Designing a minibinder against a Chitinophagaceae four helix bundle protein

The surface covered by this 67-residue minibinder is a helical face of a four helix bundle protein from Chitinophagaceae. It combines leucines, valines and a phenylalanine with small, polar and charged residues, and the binder lays its second and third helices across it. Every structure and binding effect described here is computed rather than measured.

Target sequence: METRNIIVENVLDFGLEVVRFCELLNERRRFVVSNQLLRSGTSVGAHVFEAQHAETKADFIHKMKIAVKEASETLFWLLICERSSNYPESSSLKIMVEEIIRIISKIIITSKGGFRHC

Starting binder sequence: MSSSSKEAVLALVRRIVRGEPISESLVELFALGVYDNLRRNGKSDESALPITESMVRALVKIRRRRQ

Backbone model:
């Protein structure tokens, strides 16, 4: 069966799109917001990747909880951009991160069930 | 970030992205962001570089499928 890891693909795509958006912010000299978005947006994927190699269920859940916190911070900065004049269009990024938050939240809930693994 | 760590990240990106239809500069910024996050999370240089490389290779593979 050809099953791809959908969250891993989503966070990689998201990270690259965040980088692209950060370049647009830099062109508009919005360096503070750009720096914050770069950090939080790439952190999502970094934690998801670390979770793929977690040695325990507790470590996996911990890494994924951090990933969702970073995704939520990224959404916050995108909402700021949306409400600010002279900022690049960000609606597609917002849609992506909202989906990532939903997916990671479902993974965490499923992982806490535990008994389907034992 | 030390200049040797930055050069190591840029070198791995150049190696992986060569010949691929993806912006090298975008992948460089992505990789630096990922590396910086891993170091901030407590990963050593020796641990952060292979993870960064793995993420860059995965990214390129996904983008290749999507054009």
């Amino acid at each position: 069966m050809e099953t791809r890891n959908i969250i891993v693909e989503n966070v990689l795509d998201f990270g690259l799109e965040v980088v692209r958006f950060c370049e647009l912010l830099n062109e508009r000299r919005r360096f503070v917001v750009s720096n914050q978005l770069l950090r939080s947006g790439t952190s999502v994927g970094a934690h998801v990747f670390e979770a793929q190699h977690a040695e325990t269920k507790a470590d996996f859940i911990h890494k994924m909880k951090i990933a969702v916190k970073e995704a939520s911070e990224t959404l916050f900065w995108l909402l700021i951009c949306e409400r600010s004049s002279n900022y690049p269009e960000s609606s597609s990024l917002k849609i992506m991160v909202e989906e990532i938050i939903r997916i990671i939240s479902k993974i965490i809930i499923t992982s806490k069930g535990g008994f389907r693994h034992c | 970030m030390s200049s040797s760590s930055k050069e190591a990240v840029l070198a791995l990106v150049r190696r992986i992205v060569r010949g691929e239809p993806i912006s090298e500069s975008l992948v460089e910024l992505f990789a630096l962001g990922v590396y910086d996050n891993l170091r901030r999370n407590g990963k050593s240089d020796e641990s952060a570089l292979p993870i960064t490389e793995s993420m860059v290779r995965a990214l390129v593979k996904i983008r290749r499928r999507r054009q």

Mutations always refer to the binder. One would expect the first candidate, S54A, to bind the target about as tightly as the starting design. On helix 3, serine only grazes target F49, whereas alanine rests against the ring. Binder K43 meanwhile loses contact with target E50. The mutation is not kept.

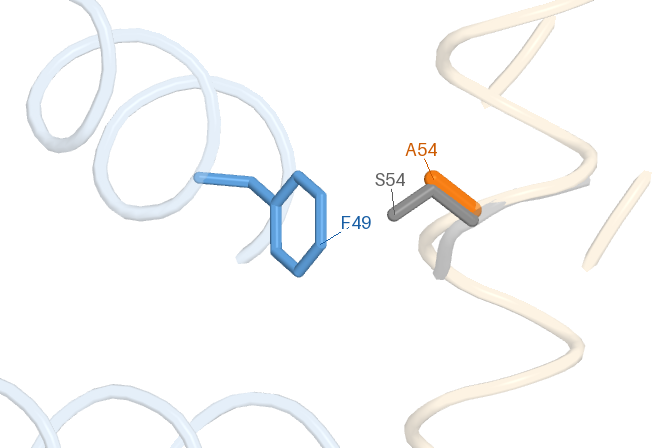
S54A beside target F49, with the old side chain in gray, the new one in orange and the target residue in blue. The close-ups each come from a single predicted structure, whose polar contacts are dashed; only those that persist from model to model count as bonds in the text.

Note on G33A: predicted binding goes up. Glycine in helix 2 hardly reaches target T42, while alanine's methyl group meets both T42 and L38 of the target. It plausibly fills a small gap, and alanine also favors a helix more than glycine does. Although binder L26 loses contact with target E23, this becomes the best design so far.

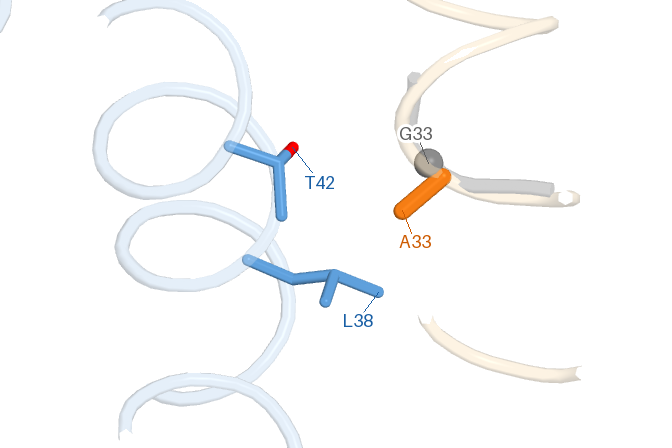
G33A with target L38 and T42.

Computed affinity following L29I+A58L turns out higher still. On helix 2, isoleucine keeps the contacts with target V19 and E23 and adds target L38. On helix 3, position 58 trades target F49 for L12, while binder I51 and S54 pick up F49. Fuller nonpolar coverage may explain the gain, though neither mutation can be credited alone. Both join G33A in the best design so far.

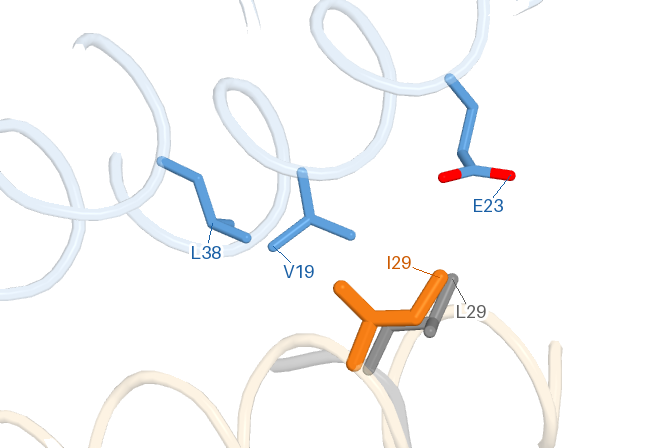
L29I with target V19, E23 and L38.

One would expect M55A to bind more weakly than the best design so far. Methionine reaches from helix 3 to target L12, G45, A46 and F49, and alanine retains only F49. The small target residues leave room for a long side chain, so shortening it probably opens a cavity. M55 stays.

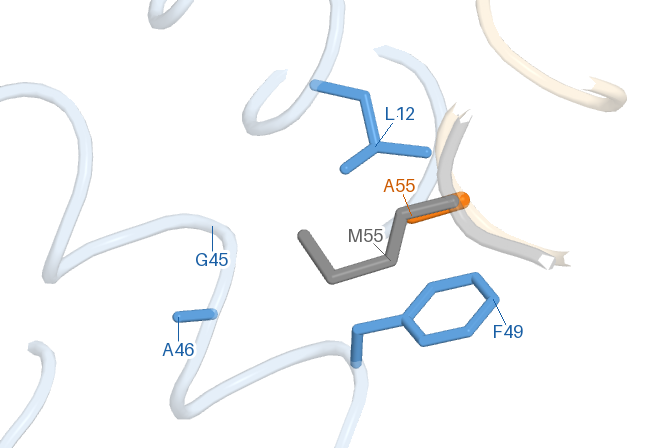
M55A with target L12, G45, A46 and F49.

With A33E, predicted binding stays about level. Glutamate touches target L38 and T42 as alanine does, presumably through its nonpolar stem. Binder N37 loses its hydrogen bonds to target R39 and T42, while binder R66 gains one to target N10. The larger residue seems to fit without helping, and A33 stays.

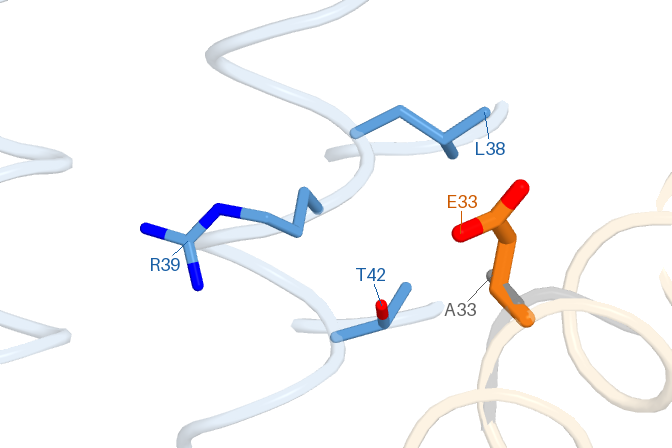
A33E with target L38, R39 and T42.

Modelled affinity following V34A+N37G turns out far lower. Position 34 on helix 2 has little target contact either way. N37, however, hydrogen bonds to target T42 and the backbone of R39 and lies against S43, whereas glycine merely brushes target S43 and H47. Losing that side chain and loosening the helix are likely costs, though V34A may contribute. Neither is kept.

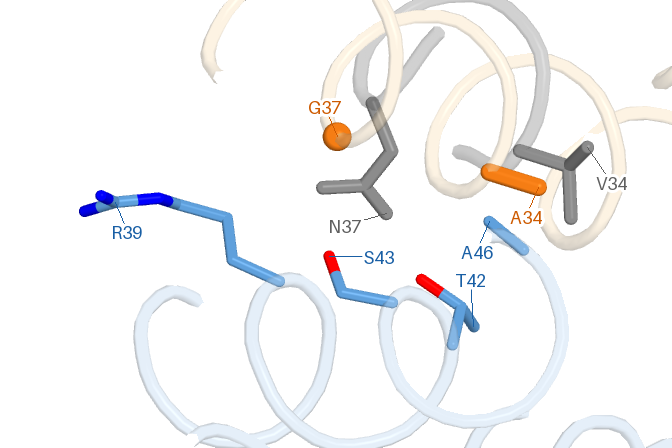
V34A+N37G with target R39, T42, S43 and A46.

One would expect L26E+S54Q to bind about as tightly as the best design so far. On helix 2, glutamate gives up leucine's contact with target V19 and forms a salt bridge with target R20, but also sits near the negative target E23. These effects may cancel. Position 54 touches target F49 as before, and the pair is set aside.

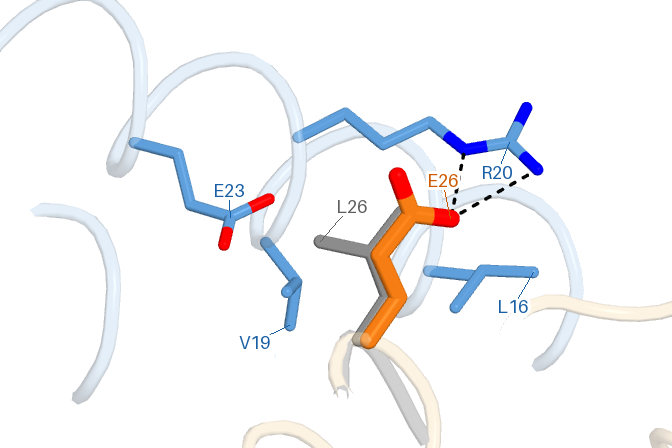
L26E with target L16, V19, R20 and E23.

Note on L26K+I62V: predicted binding hardly moves. Lysine preserves the contacts with target V19 and R20 and adds a salt bridge to target E23. On helix 3, the shorter valine keeps target E9 but loses L12. A gain could be offsetting a loss, or both could be minor. Neither mutation is carried forward.

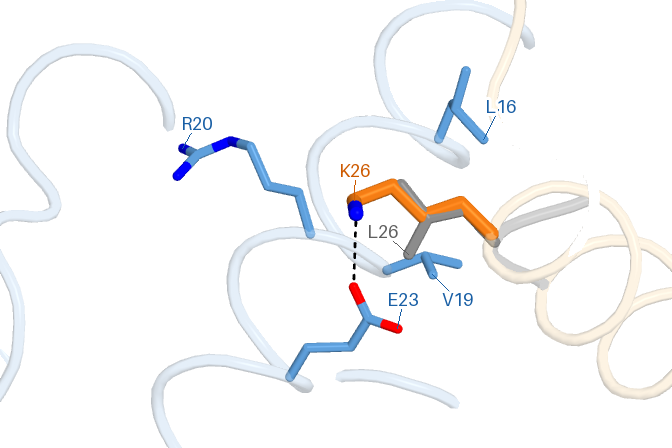
L26K with target L16, V19, R20 and E23.

Computed affinity following N37D+R63F is essentially unchanged. Aspartate hydrogen bonds to target S43 in place of R39 and T42. On helix 3, phenylalanine gives up arginine's salt bridges to target D13 and E17 and its contact with L16, but removes a positive charge near target R20. The contacts do not readily explain why these losses cost so little. The candidate is not adopted.

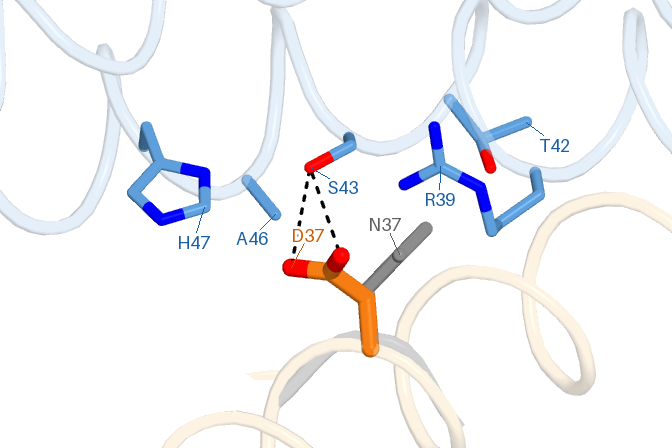
N37D with target R39, T42, S43, A46 and H47.

One would expect I22S+L26Y to bind more weakly than the best design so far. The binder's loop residue I22 covers target L16, while serine finds no lasting partner. Tyrosine retains target V19 and R20 and adds E23, and binder I62 slips off target L12. Lost nonpolar cover is a reasonable explanation, although the tyrosine may share the blame. Both are dropped.

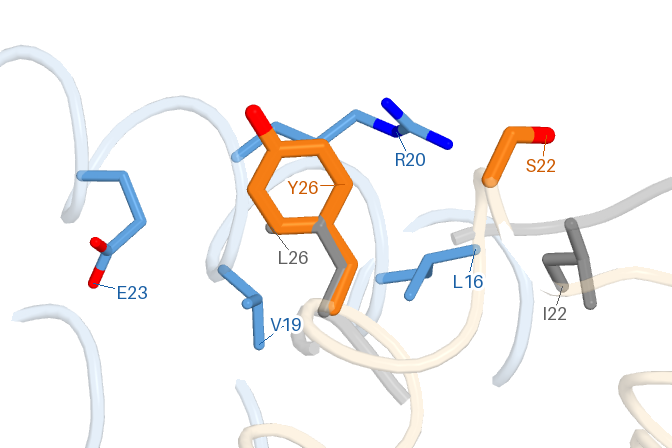
I22S+L26Y with target L16, V19, R20 and E23.

For N37R+L38F, predicted binding stays roughly put. Arginine exchanges asparagine's hydrogen bonds for one to target S43 and reaches target A46 and H47, but brings positive charge near target R39. Next door on helix 2, phenylalanine keeps target E50 and adds A46. Binder K43 loses its salt bridge to target E50, and binder I51 and S54 leave target F49. The exchanges appear to balance, and neither mutation is kept.

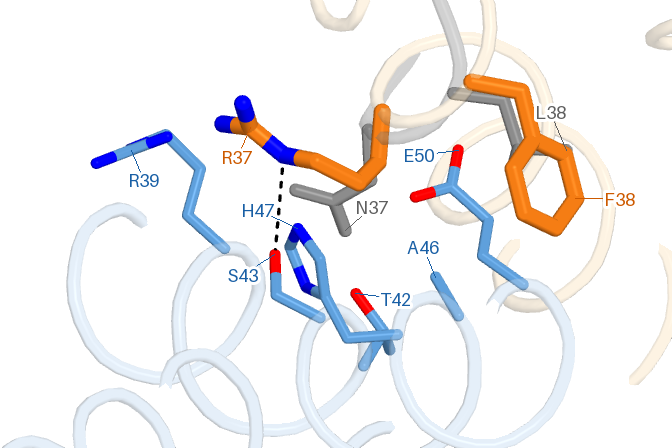
N37R+L38F with target R39, T42, S43, A46, H47 and E50.

Modelled affinity following N37Q+R66Q turns out much the same. Glutamine 37 also moves its hydrogen bonding to target S43 and lies against target A46 and H47. At the end of helix 3, a hydrogen bond to target D13 replaces the salt bridge made by R66. Both positions keep a polar partner, which may be enough. The best design so far stands.

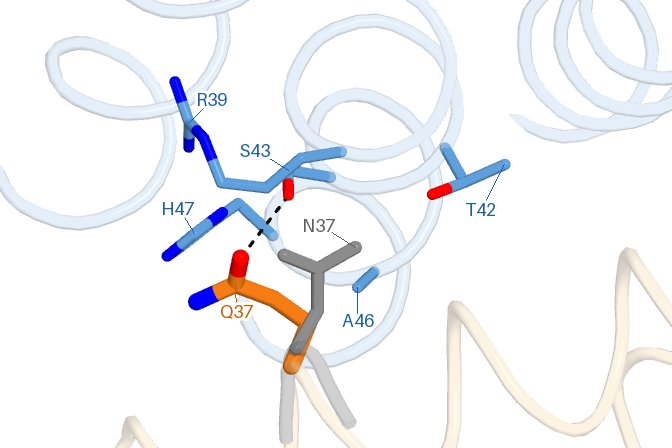
N37Q with target R39, T42, S43, A46 and H47.

One would expect N37D+L59I to bind far more weakly. No reliable bound arrangement emerges, so the new contacts are unknown. Beforehand, N37 hydrogen bonds to target R39 and T42, and L59 on helix 3 sits against target L12 and L16. Because N37D is tolerated alongside R63F, suspicion falls on isoleucine, whose branch near the backbone may fit poorly here, but L59I is not tested alone. The pair is rejected.

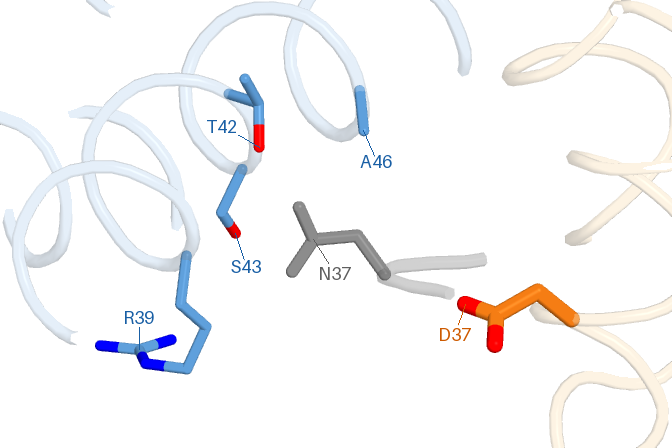
N37D, laid onto the earlier design's pose, with target R39, T42, S43 and A46.

Note on F30Y+V34E: predicted binding holds about steady. On helix 2, tyrosine keeps an aromatic ring over target G15 and L16 and adds V19, while glutamate meets target T42 more fully than valine does. Against these gains, binder L59 and I62 lose target L12, and binder N37 loses its bond to the target R39 backbone. Neither mutation is retained.

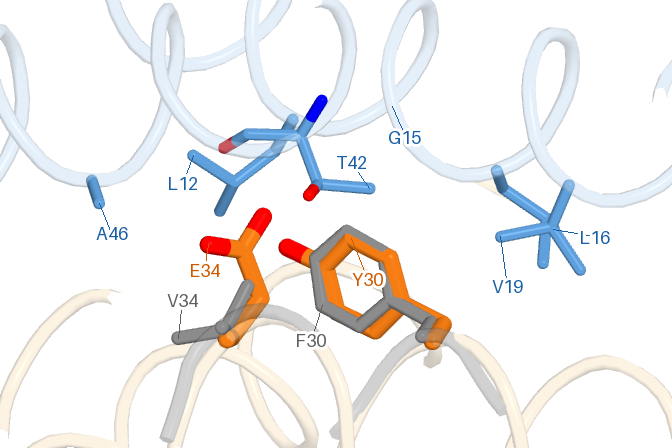
F30Y+V34E with target L12, G15, L16, V19, T42 and A46.

Computed affinity following F30P+K43M turns out far lower, and the binder cannot be placed on the target with confidence. The mutations remove both the ring over target G15 and L16 and the loop lysine's salt bridge to target E50. Proline lacks a backbone hydrogen bond donor and may well disrupt helix 2, although the two effects cannot be separated. Both are discarded.

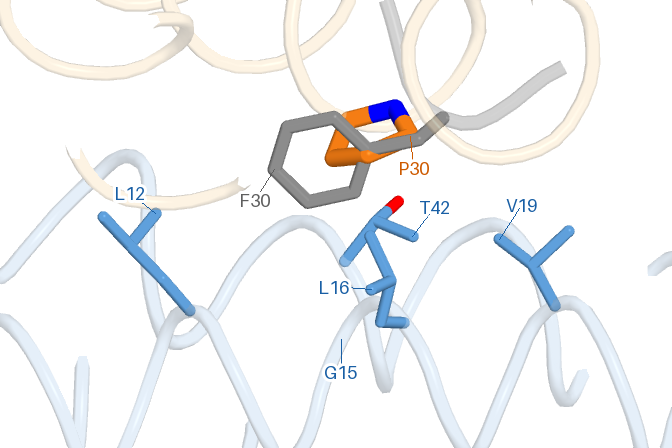
F30P with target L12, G15, L16, V19 and T42.

One would expect L26R+F30M to bind far more weakly than the best design so far. Yet arginine keeps target V19 and R20 and forms a salt bridge with E23, and methionine keeps target G15 and L16 while adding L12 and T42. These contacts do not explain the drop. Elsewhere, binder I29, A33 and N37 lose contacts with target E23, L38 and R39, respectively, so helix 2 may sit less well, perhaps for want of a flat ring over the target glycine. The pair is not kept.

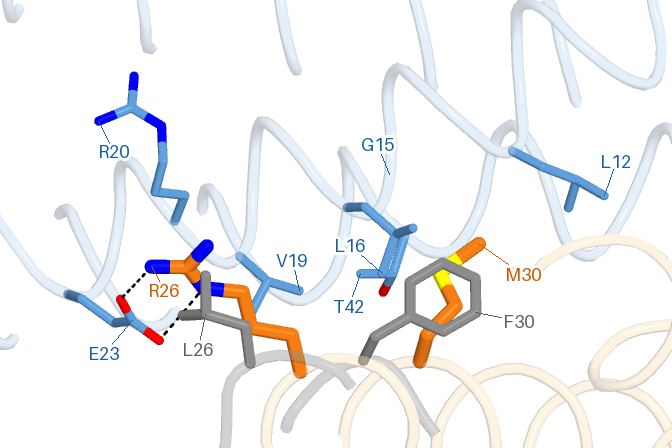
L26R+F30M with target G15, L16, V19, R20, E23 and neighboring residues.

The best design overall carries L29I+G33A+A58L. It is predicted to bind more tightly than the starting design, with a confidently modelled interface.

Final binder sequence: MSSSSKEAVLALVRRIVRGEPISESLVEIFALAVYDNLRRNGKSDESALPITESMVRLLVKIRRRRQ

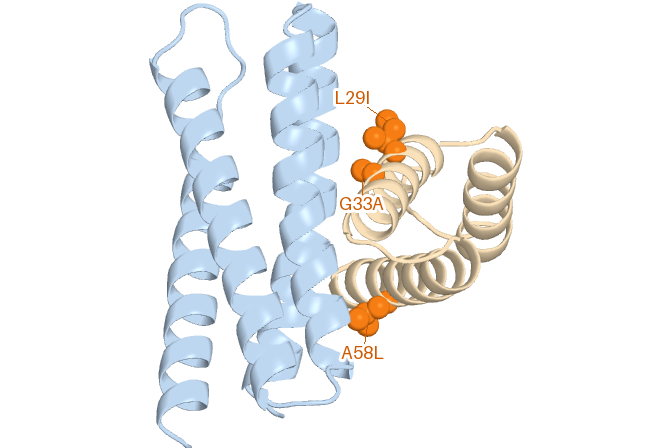
The final complex, with the target in pale blue, the binder in pale orange and the side chains changed by L29I+G33A+A58L as orange spheres.

Against this target, the predictions favor a well-fitted nonpolar center. On binder helix 2, that means alanine rather than glycine at 33, against target L38 and T42, and an aromatic ring at 30, over target G15 and L16. On helix 3, it means a long side chain such as methionine at 55 and, less certainly, leucine at 59. Binder I29 and L58 are favored as a pair, and I22 appears worth keeping over target L16.

Around that center the predictions are more permissive. Binder position 37 can accept several side chains that hydrogen bond to the target, and candidates that add or remove salt bridges at 26, 63 or 66 can come out level, though none improves predicted binding. The changes to avoid are shortening M55 and, on the evidence of paired mutations only, glycine at 37, proline or methionine at 30, isoleucine at 59 and serine at 22.